Substitutions in a minibinder against cyclopropane-fatty-acyl-phospholipid synthase

The target was cyclopropane-fatty-acyl-phospholipid synthase: MLGKRLVYSCGYWAEADKLDDAQAAKLDLVCRKLLLKPGQRVLDIGCGWGEALKYAAEHYGVSGVGITVSEQQAEFARELCKGLPIEIRLQDYHDVDETFDAVYSIGMFEHVGGKNYRAYFETVRRCLKEGGLSLLHCIGSNGTPAQPDPWIEKYIFPNSMIPAASQVAQALEGLFVVEDWHNFGTDYDRTLTAWRANFDTAWPELSQRYDERFRRMWHYYLAASAAVFRSRRDQLWQLVLSPNGVPGGLRVPR

The starting design was a three-helix minibinder of 64 residues: GFLRNLVSLMYRVVLDMLSKEKRKELQKKLREIIERYGIDPDEPDFSFDAAEELLDAMIKALNS

Co-folded model of the target and the binder:
């Protein structure tokens, strides 16, 4: 369903026509935007199954630390990255107390929750060496949700919401210079559409474990997700952040 | 979990598409379902039956 790599986030389709190429392009884009060089040490906050760190080590010669709170992800990522200069830790990001040449997070910020955005960025800044860059890859929205029913919201919405640009900007104030704010949300429509095609192809095998009610739920999820990005209601953002600005400015690659 | 994320996503989509009157009708129905299933907001996900009923109510509201 997700392609060759276990990557759950948006692919980058600017020069790609297939899901696997779009996912590799997204991983390469992160590395290029962070200006990764051989010998640098990176931190992946919410490293998932480890694919981004594996890519960075193999293609850019970096070493790194990946953190996750999931035992399953940590176990898998350690095996995936075996033989590479990568340490996977079962660790909450609040507990990291060392510095790195670059810090990035892909698809984790949506789970932080608005009241914690400032603390999140304060932690990222503390983990970043002078002159380092940070990249945030996350889903965003066109604005703060208007007046949801507070009672229903308590039960239906998870504790975290899709961040609005104003919330992110407010949380960054005084901590970082925003070197780039890249929006390629329509690529997520293409990514989710490809995932749906892969799910349908895999369904004969999956149907041995799951019924038609499960299939219908997944179809709803993938279709609704693609629709919110196609309509531009939701966005896909990559922010490149520096603690004090890059001397001379930064032409962020795309 | 997955089912809560799906219900949340569909609710966002549906609210944008409904008139004010239909939003109120849907919200009343959703409250009834939440109460009937005794949904605990602190649990990580919905039961499948609860999620399906919530989604069905949303889809019905779009088609009315």

The site on the target included an aromatic and aliphatic stretch from Trp151 to Phe157, a nonpolar helical surface from Met217 to Val228, and the charged residues Asp149, Arg213, Arg216, Arg233 and Asp234. Below, positions up to 64 belong to the binder and higher ones to the target.

All structures and outcomes were computed rather than measured. Each trial modified the best design so far, called the parent sequence, and was compared with it.

Trial 1 changed glutamine 27 to asparagine and phenylalanine 48 to glutamate. Gln27 had touched the target's Ile152, while Phe48 lay against Arg213, Phe214 and Met217. The pair ranked better and was carried forward. Asn27 added a contact with Asp149, and Glu48 formed a salt bridge with Arg213. An acid may suit that basic neighbour better than a ring does, although neither substitution was tested alone.

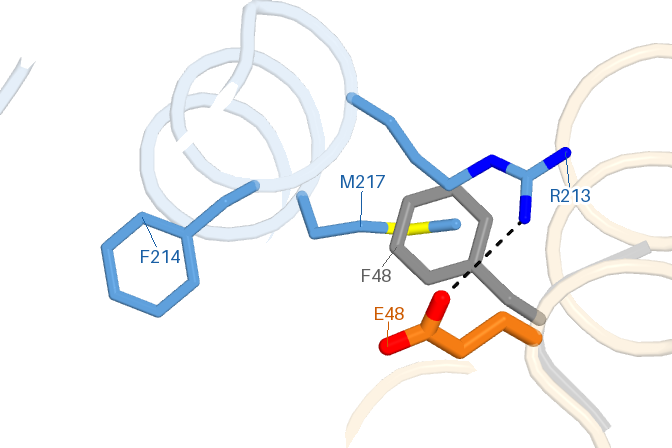
Phenylalanine 48 (gray) to glutamate (orange), with target residues Arg213, Phe214 and Met217 in blue. Each close-up shows one of several predicted models, with close polar atoms joined by dashes; the text goes by what most predictions agree on, which may be fewer bonds.

Trial 2 changed asparagine 27 to histidine and leucine 30 to tryptophan, both on helix 2 against Ile152. The variant underperformed in silico and was dropped. Trp30 reached Ile156, but His27 lost Asp149 and the binder's Tyr11 lost Pro148 and Ile152, suggesting that the larger rings crowded this patch.

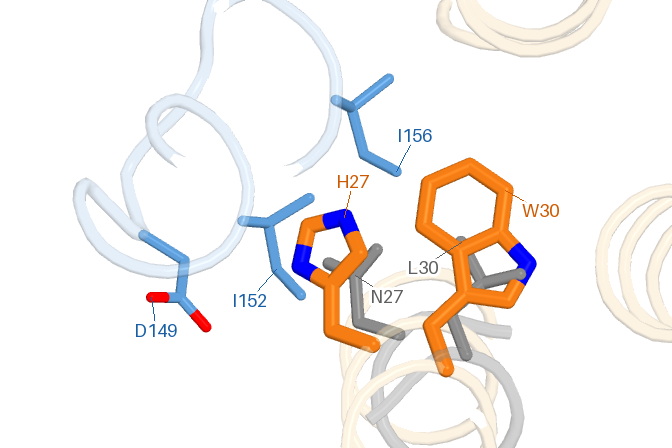
Leucine 30 to tryptophan and asparagine 27 to histidine, with target Asp149, Ile152 and Ile156.

In trial 3, phenylalanine 46 went to tyrosine and leucine 55 to phenylalanine. Phe46, in a loop, had touched Ile156, and Leu55, on helix 3, had touched Met217 and Tyr220. Together they were predicted to improve binding, and both were kept. Tyr46 hydrogen-bonded to the Tyr155 backbone, and Phe55 extended to Tyr221. Either the polar bond or the broader aromatic packing could have been responsible.

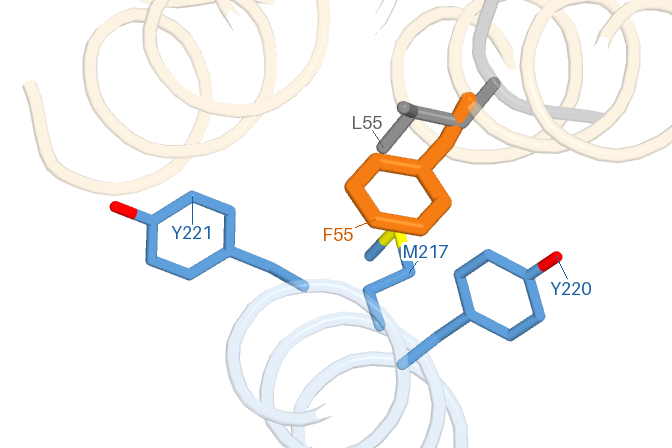
Leucine 55 to phenylalanine, with target Met217, Tyr220 and Tyr221.

Trial 4 converted arginine 31 to glutamate and isoleucine 59 to phenylalanine, at positions resting on Trp151 and Tyr220, respectively. It ranked far worse and was discarded. Both contacts survived, but the binder shifted on the target. Repulsion between Glu31 and nearby Asp149, or the bulk of Phe59, may have moved it.

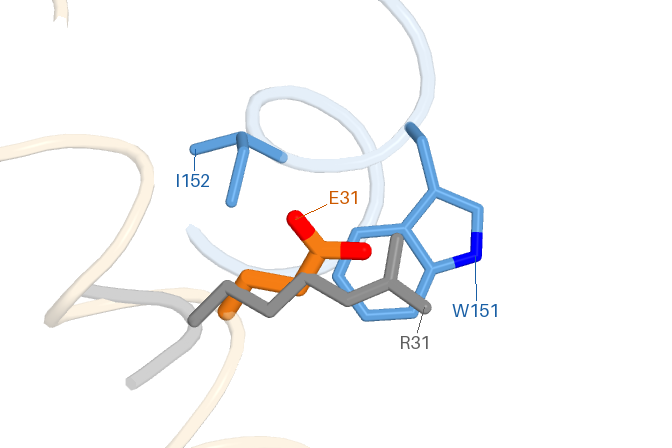
Arginine 31 to glutamate, with target Trp151 and Ile152.

Trial 5 changed tyrosine 11 to leucine and tyrosine 46 to phenylalanine. Tyr11, on helix 1, had spanned Ile152, Ile156 and Pro158, while Tyr46 bonded to the Tyr155 backbone. The variant was predicted to bind far more weakly and was not kept. Both new side chains touched only Ile156. Reduced packing, the missing hydrogen bond or both probably contributed.

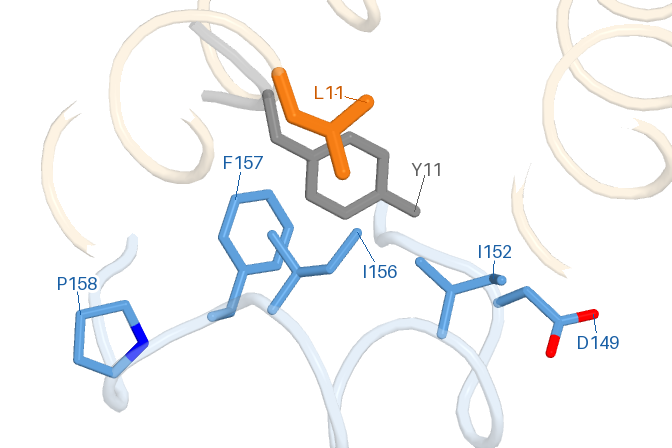
Tyrosine 11 to leucine, with target residues including Ile152, Ile156 and Pro158.

Trial 6 changed arginine 31 to lysine and tyrosine 46 to arginine, whose respective partners had been Trp151 and the Tyr155 backbone. The pair was predicted to be neutral, so the parent sequence stood. Lys31 retained Trp151, added Ile152 and formed a salt bridge with Asp149, whereas Arg46 found no consistent partner. Either the Tyr46 bond was dispensable or the lysine made up for it.

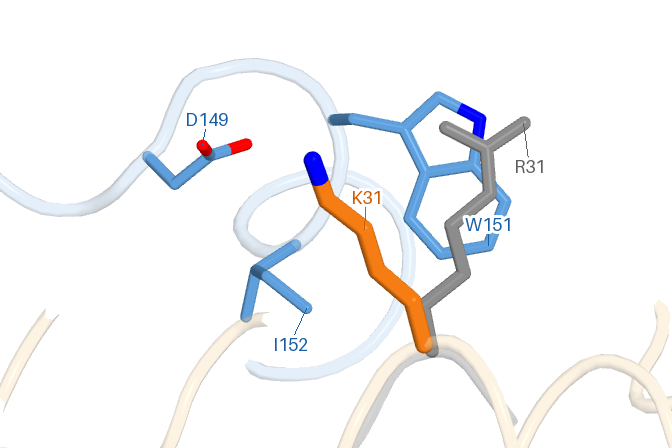
Arginine 31 to lysine, with target Asp149, Trp151 and Ile152.

Trial 7 took aspartate 49 to glutamate and methionine 58 to isoleucine on helix 3. Asp49 had paired with Arg213, and Met58 had reached Ile156. The design underperformed severely in silico and was set aside. Glu49 only grazed Arg213, and Ile58 made no lasting contact, so side-chain length and shape seemed to matter even with charge and hydrophobicity conserved.

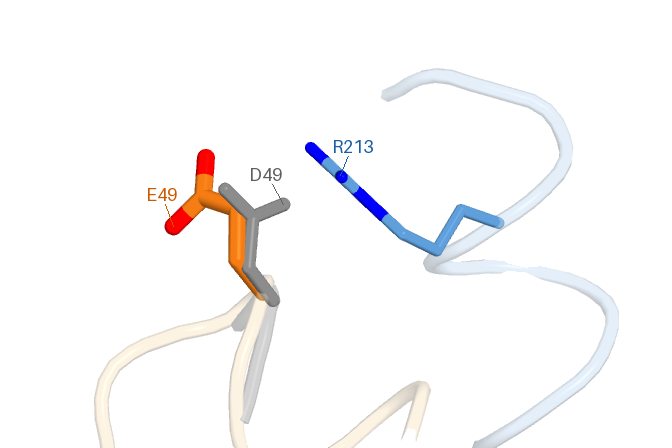
Aspartate 49 to glutamate beside target Arg213, with the old binder superimposed on the new pose.

Trial 8 changed isoleucine 34 to tyrosine where helix 2 met Trp151 and Tyr155. This was predicted to be strongly deleterious and was rejected. The binder could no longer be placed reliably, leaving its contacts unknown. Another large ring may not fit beside those aromatics.

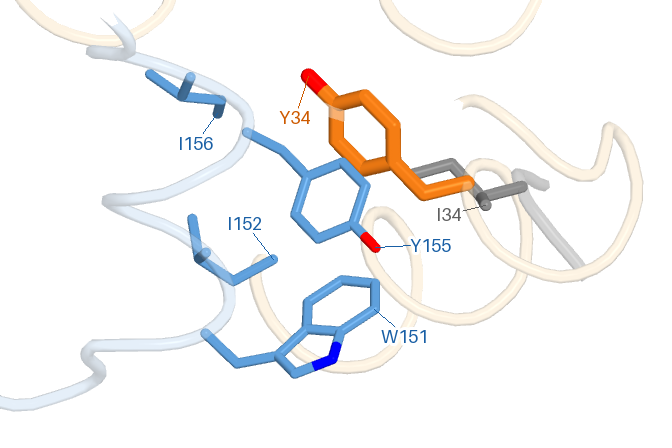
Isoleucine 34 to tyrosine, with target Trp151, Ile152, Tyr155 and Ile156.

Trial 9 changed valine 7 to tyrosine at a helix 1 position touching Ile156. The variant ranked far worse, and valine stayed. Tyr7 met Met217 instead, and the salt bridge from Asp49 to Arg213 disappeared. The ring was probably too large for the space valine had occupied.

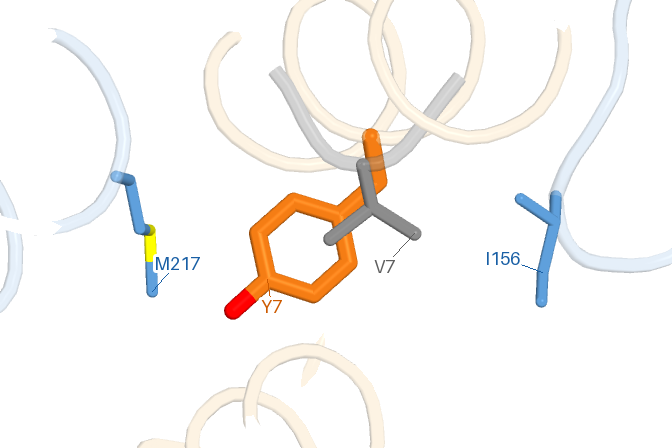
Valine 7 to tyrosine, with target Ile156 and Met217.

Trial 10 changed aspartate 16 to serine on helix 1, where the aspartate had sat close to the target's Asp234. The variant outperformed the parent sequence in silico and replaced it. Ser16 hydrogen-bonded to Asp234 and touched Val228. The gain from this single substitution likely came from exchanging charge repulsion for a compatible polar contact.

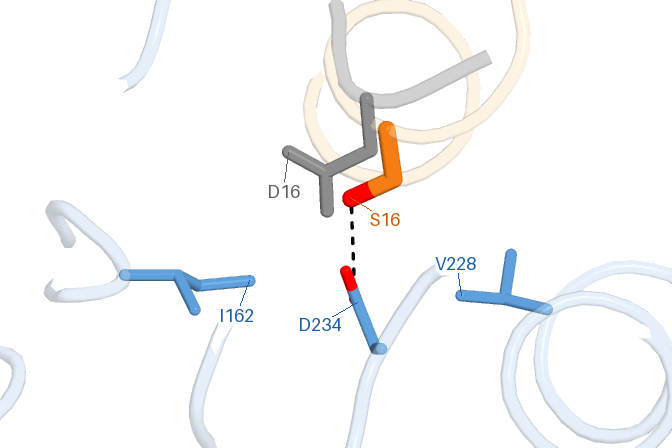
Aspartate 16 to serine, with target Ile162, Val228 and Asp234.

In trial 11, isoleucine 59 went to asparagine at its contact with Tyr220. The substitution was predicted to impair binding and was dropped. Asn59 still touched Tyr220, but the binder's Met10 no longer did. A polar amide presumably covered the ring less well than an aliphatic group.

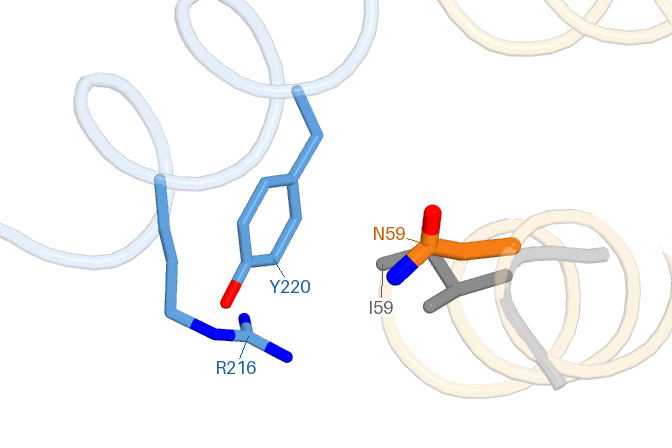
Isoleucine 59 to asparagine, with target Arg216 and Tyr220.

Trial 12 changed leucine 9 to glycine and phenylalanine 55 to methionine. Leu9 had rested on Trp218 and Tyr221, and Phe55 on Met217, Tyr220 and Tyr221. Predicted binding was much weaker, and neither was retained. Gly9 scarcely reached Tyr221, and Met55 kept only Met217. Lost packing was the likely cause, and glycine may also have destabilized helix 1.

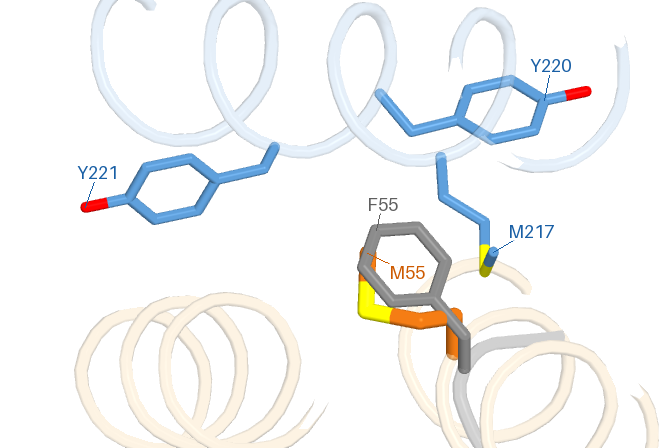
Phenylalanine 55 to methionine, with target Met217, Tyr220 and Tyr221.

Trial 13 converted arginine 12 to histidine and glutamate 52 to lysine. Arg12 had hydrogen-bonded to Ser160 and touched Ile162, while Glu52 formed salt bridges with Arg213 and Arg216. The pair ranked far worse and was discarded. No dependable complex emerged, but Lys52 might repel both arginines, and histidine might fall short of Ser160.

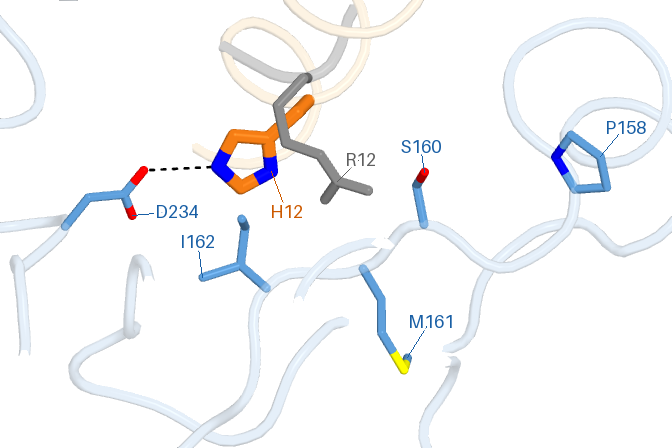
Arginine 12 to histidine, with target residues including Ser160, Ile162 and Asp234.

Trial 14 changed leucine 6 to methionine, against Met217, Trp218 and Tyr221. It was predicted to be strongly deleterious, so leucine remained. Met6 kept the same partners, although Phe55 lost Tyr221 and Ser16 lost Val228. These modest differences did not readily explain so large an effect.

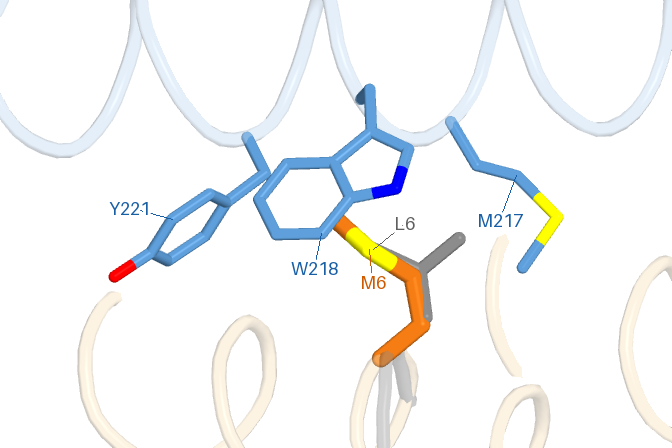
Leucine 6 to methionine, with target Met217, Trp218 and Tyr221.

Trial 15 took isoleucine 34 to valine and glutamate 52 to isoleucine. Ile34 had touched Trp151 and Tyr155, and Glu52 had paired with Arg213 and Arg216. The variant underperformed in silico and was not kept. Val34 retained both aromatic partners, whereas Ile52 lay against Arg213 and Met217 without salt bridges. Losing those bridges was a plausible cause, though the smaller valine could have contributed.

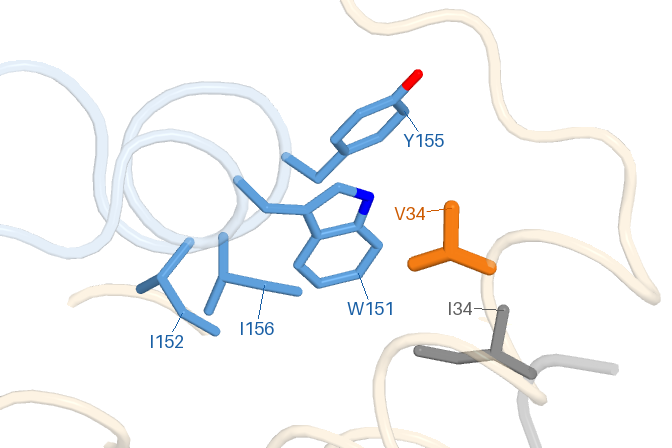
Isoleucine 34 to valine, with target Trp151, Ile152, Tyr155 and Ile156.

Trial 16 changed isoleucine 39 to leucine in a loop touching Tyr155. The ranking was essentially unchanged, and the parent sequence stood. Leu39 only brushed Tyr155, while Arg4 gained a hydrogen bond to the Lys154 backbone. The loop contact may have been minor, or its weakening may have been offset.

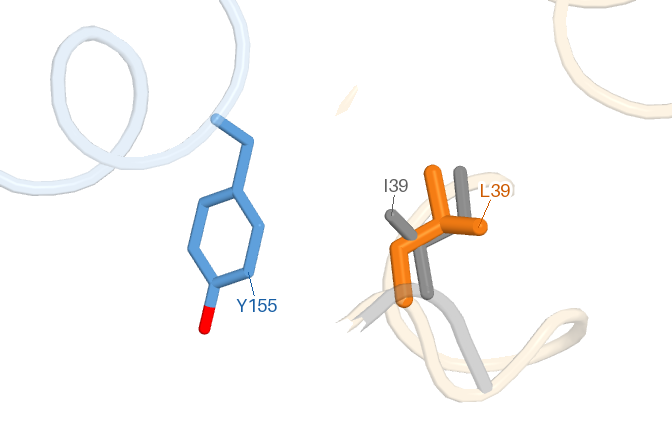
Isoleucine 39 to leucine, with target Tyr155.

Trial 17 changed arginine 31 to glutamate and leucine 54 to histidine, at contacts with Trp151 and Ile156, respectively. The pair was predicted to impair binding severely and was rejected. The binder's placement became too uncertain to assign contacts. An acid near Asp149 or a polar ring against Ile156 could each have been unfavorable.

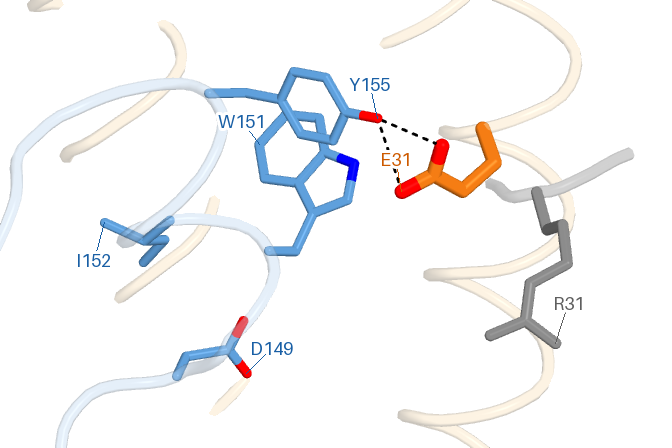
Arginine 31 to glutamate, with target Asp149, Trp151, Ile152 and Tyr155.

The best design overall came from trial 10: GFLRNLVSLMYRVVLSMLSKEKRKELNKKLREIIERYGIDPDEPDYSEDAAEELFDAMIKALNS

It carried Ser16, Asn27, Tyr46, Glu48 and Phe55, ranked far better than the starting design, and had a confidently predicted interface.

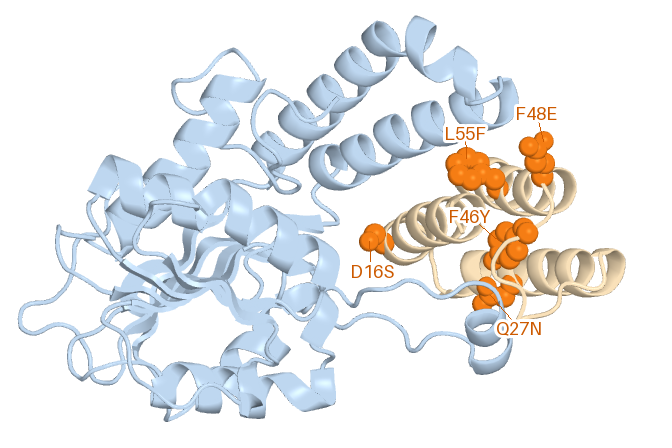
The final complex, with the target pale blue, the binder pale orange and the side chains that differ from the start as orange spheres.

Overall, the predictions favored closely fitted nonpolar side chains on both hydrophobic surfaces of the target. The binder's Leu6, Leu9, Phe55 and Ile59 covered the region from Met217 to Tyr221, while Val7, Tyr11 and Ile34 covered Trp151 to Pro158. Single substitutions supported leucine over methionine at 6, compact branched residues over tyrosine at 7 and 34, and isoleucine over asparagine at 59. Support for leucine at 9 and aromatics at 11 and 55 came only from paired changes.

Around this core, the predictions favored a small, neutral hydrogen-bonding residue at 16, facing the target's Asp234. Paired trials also pointed to acids at 48, 49 and 52 facing the Arg213 and Arg216 patch, arginine or lysine at 31 near Asp149, and possibly arginine at 12. They argued against placing like charges opposite the target's charged residues, forcing large rings into compact positions, and replacing core packing residues with glycine or polar side chains.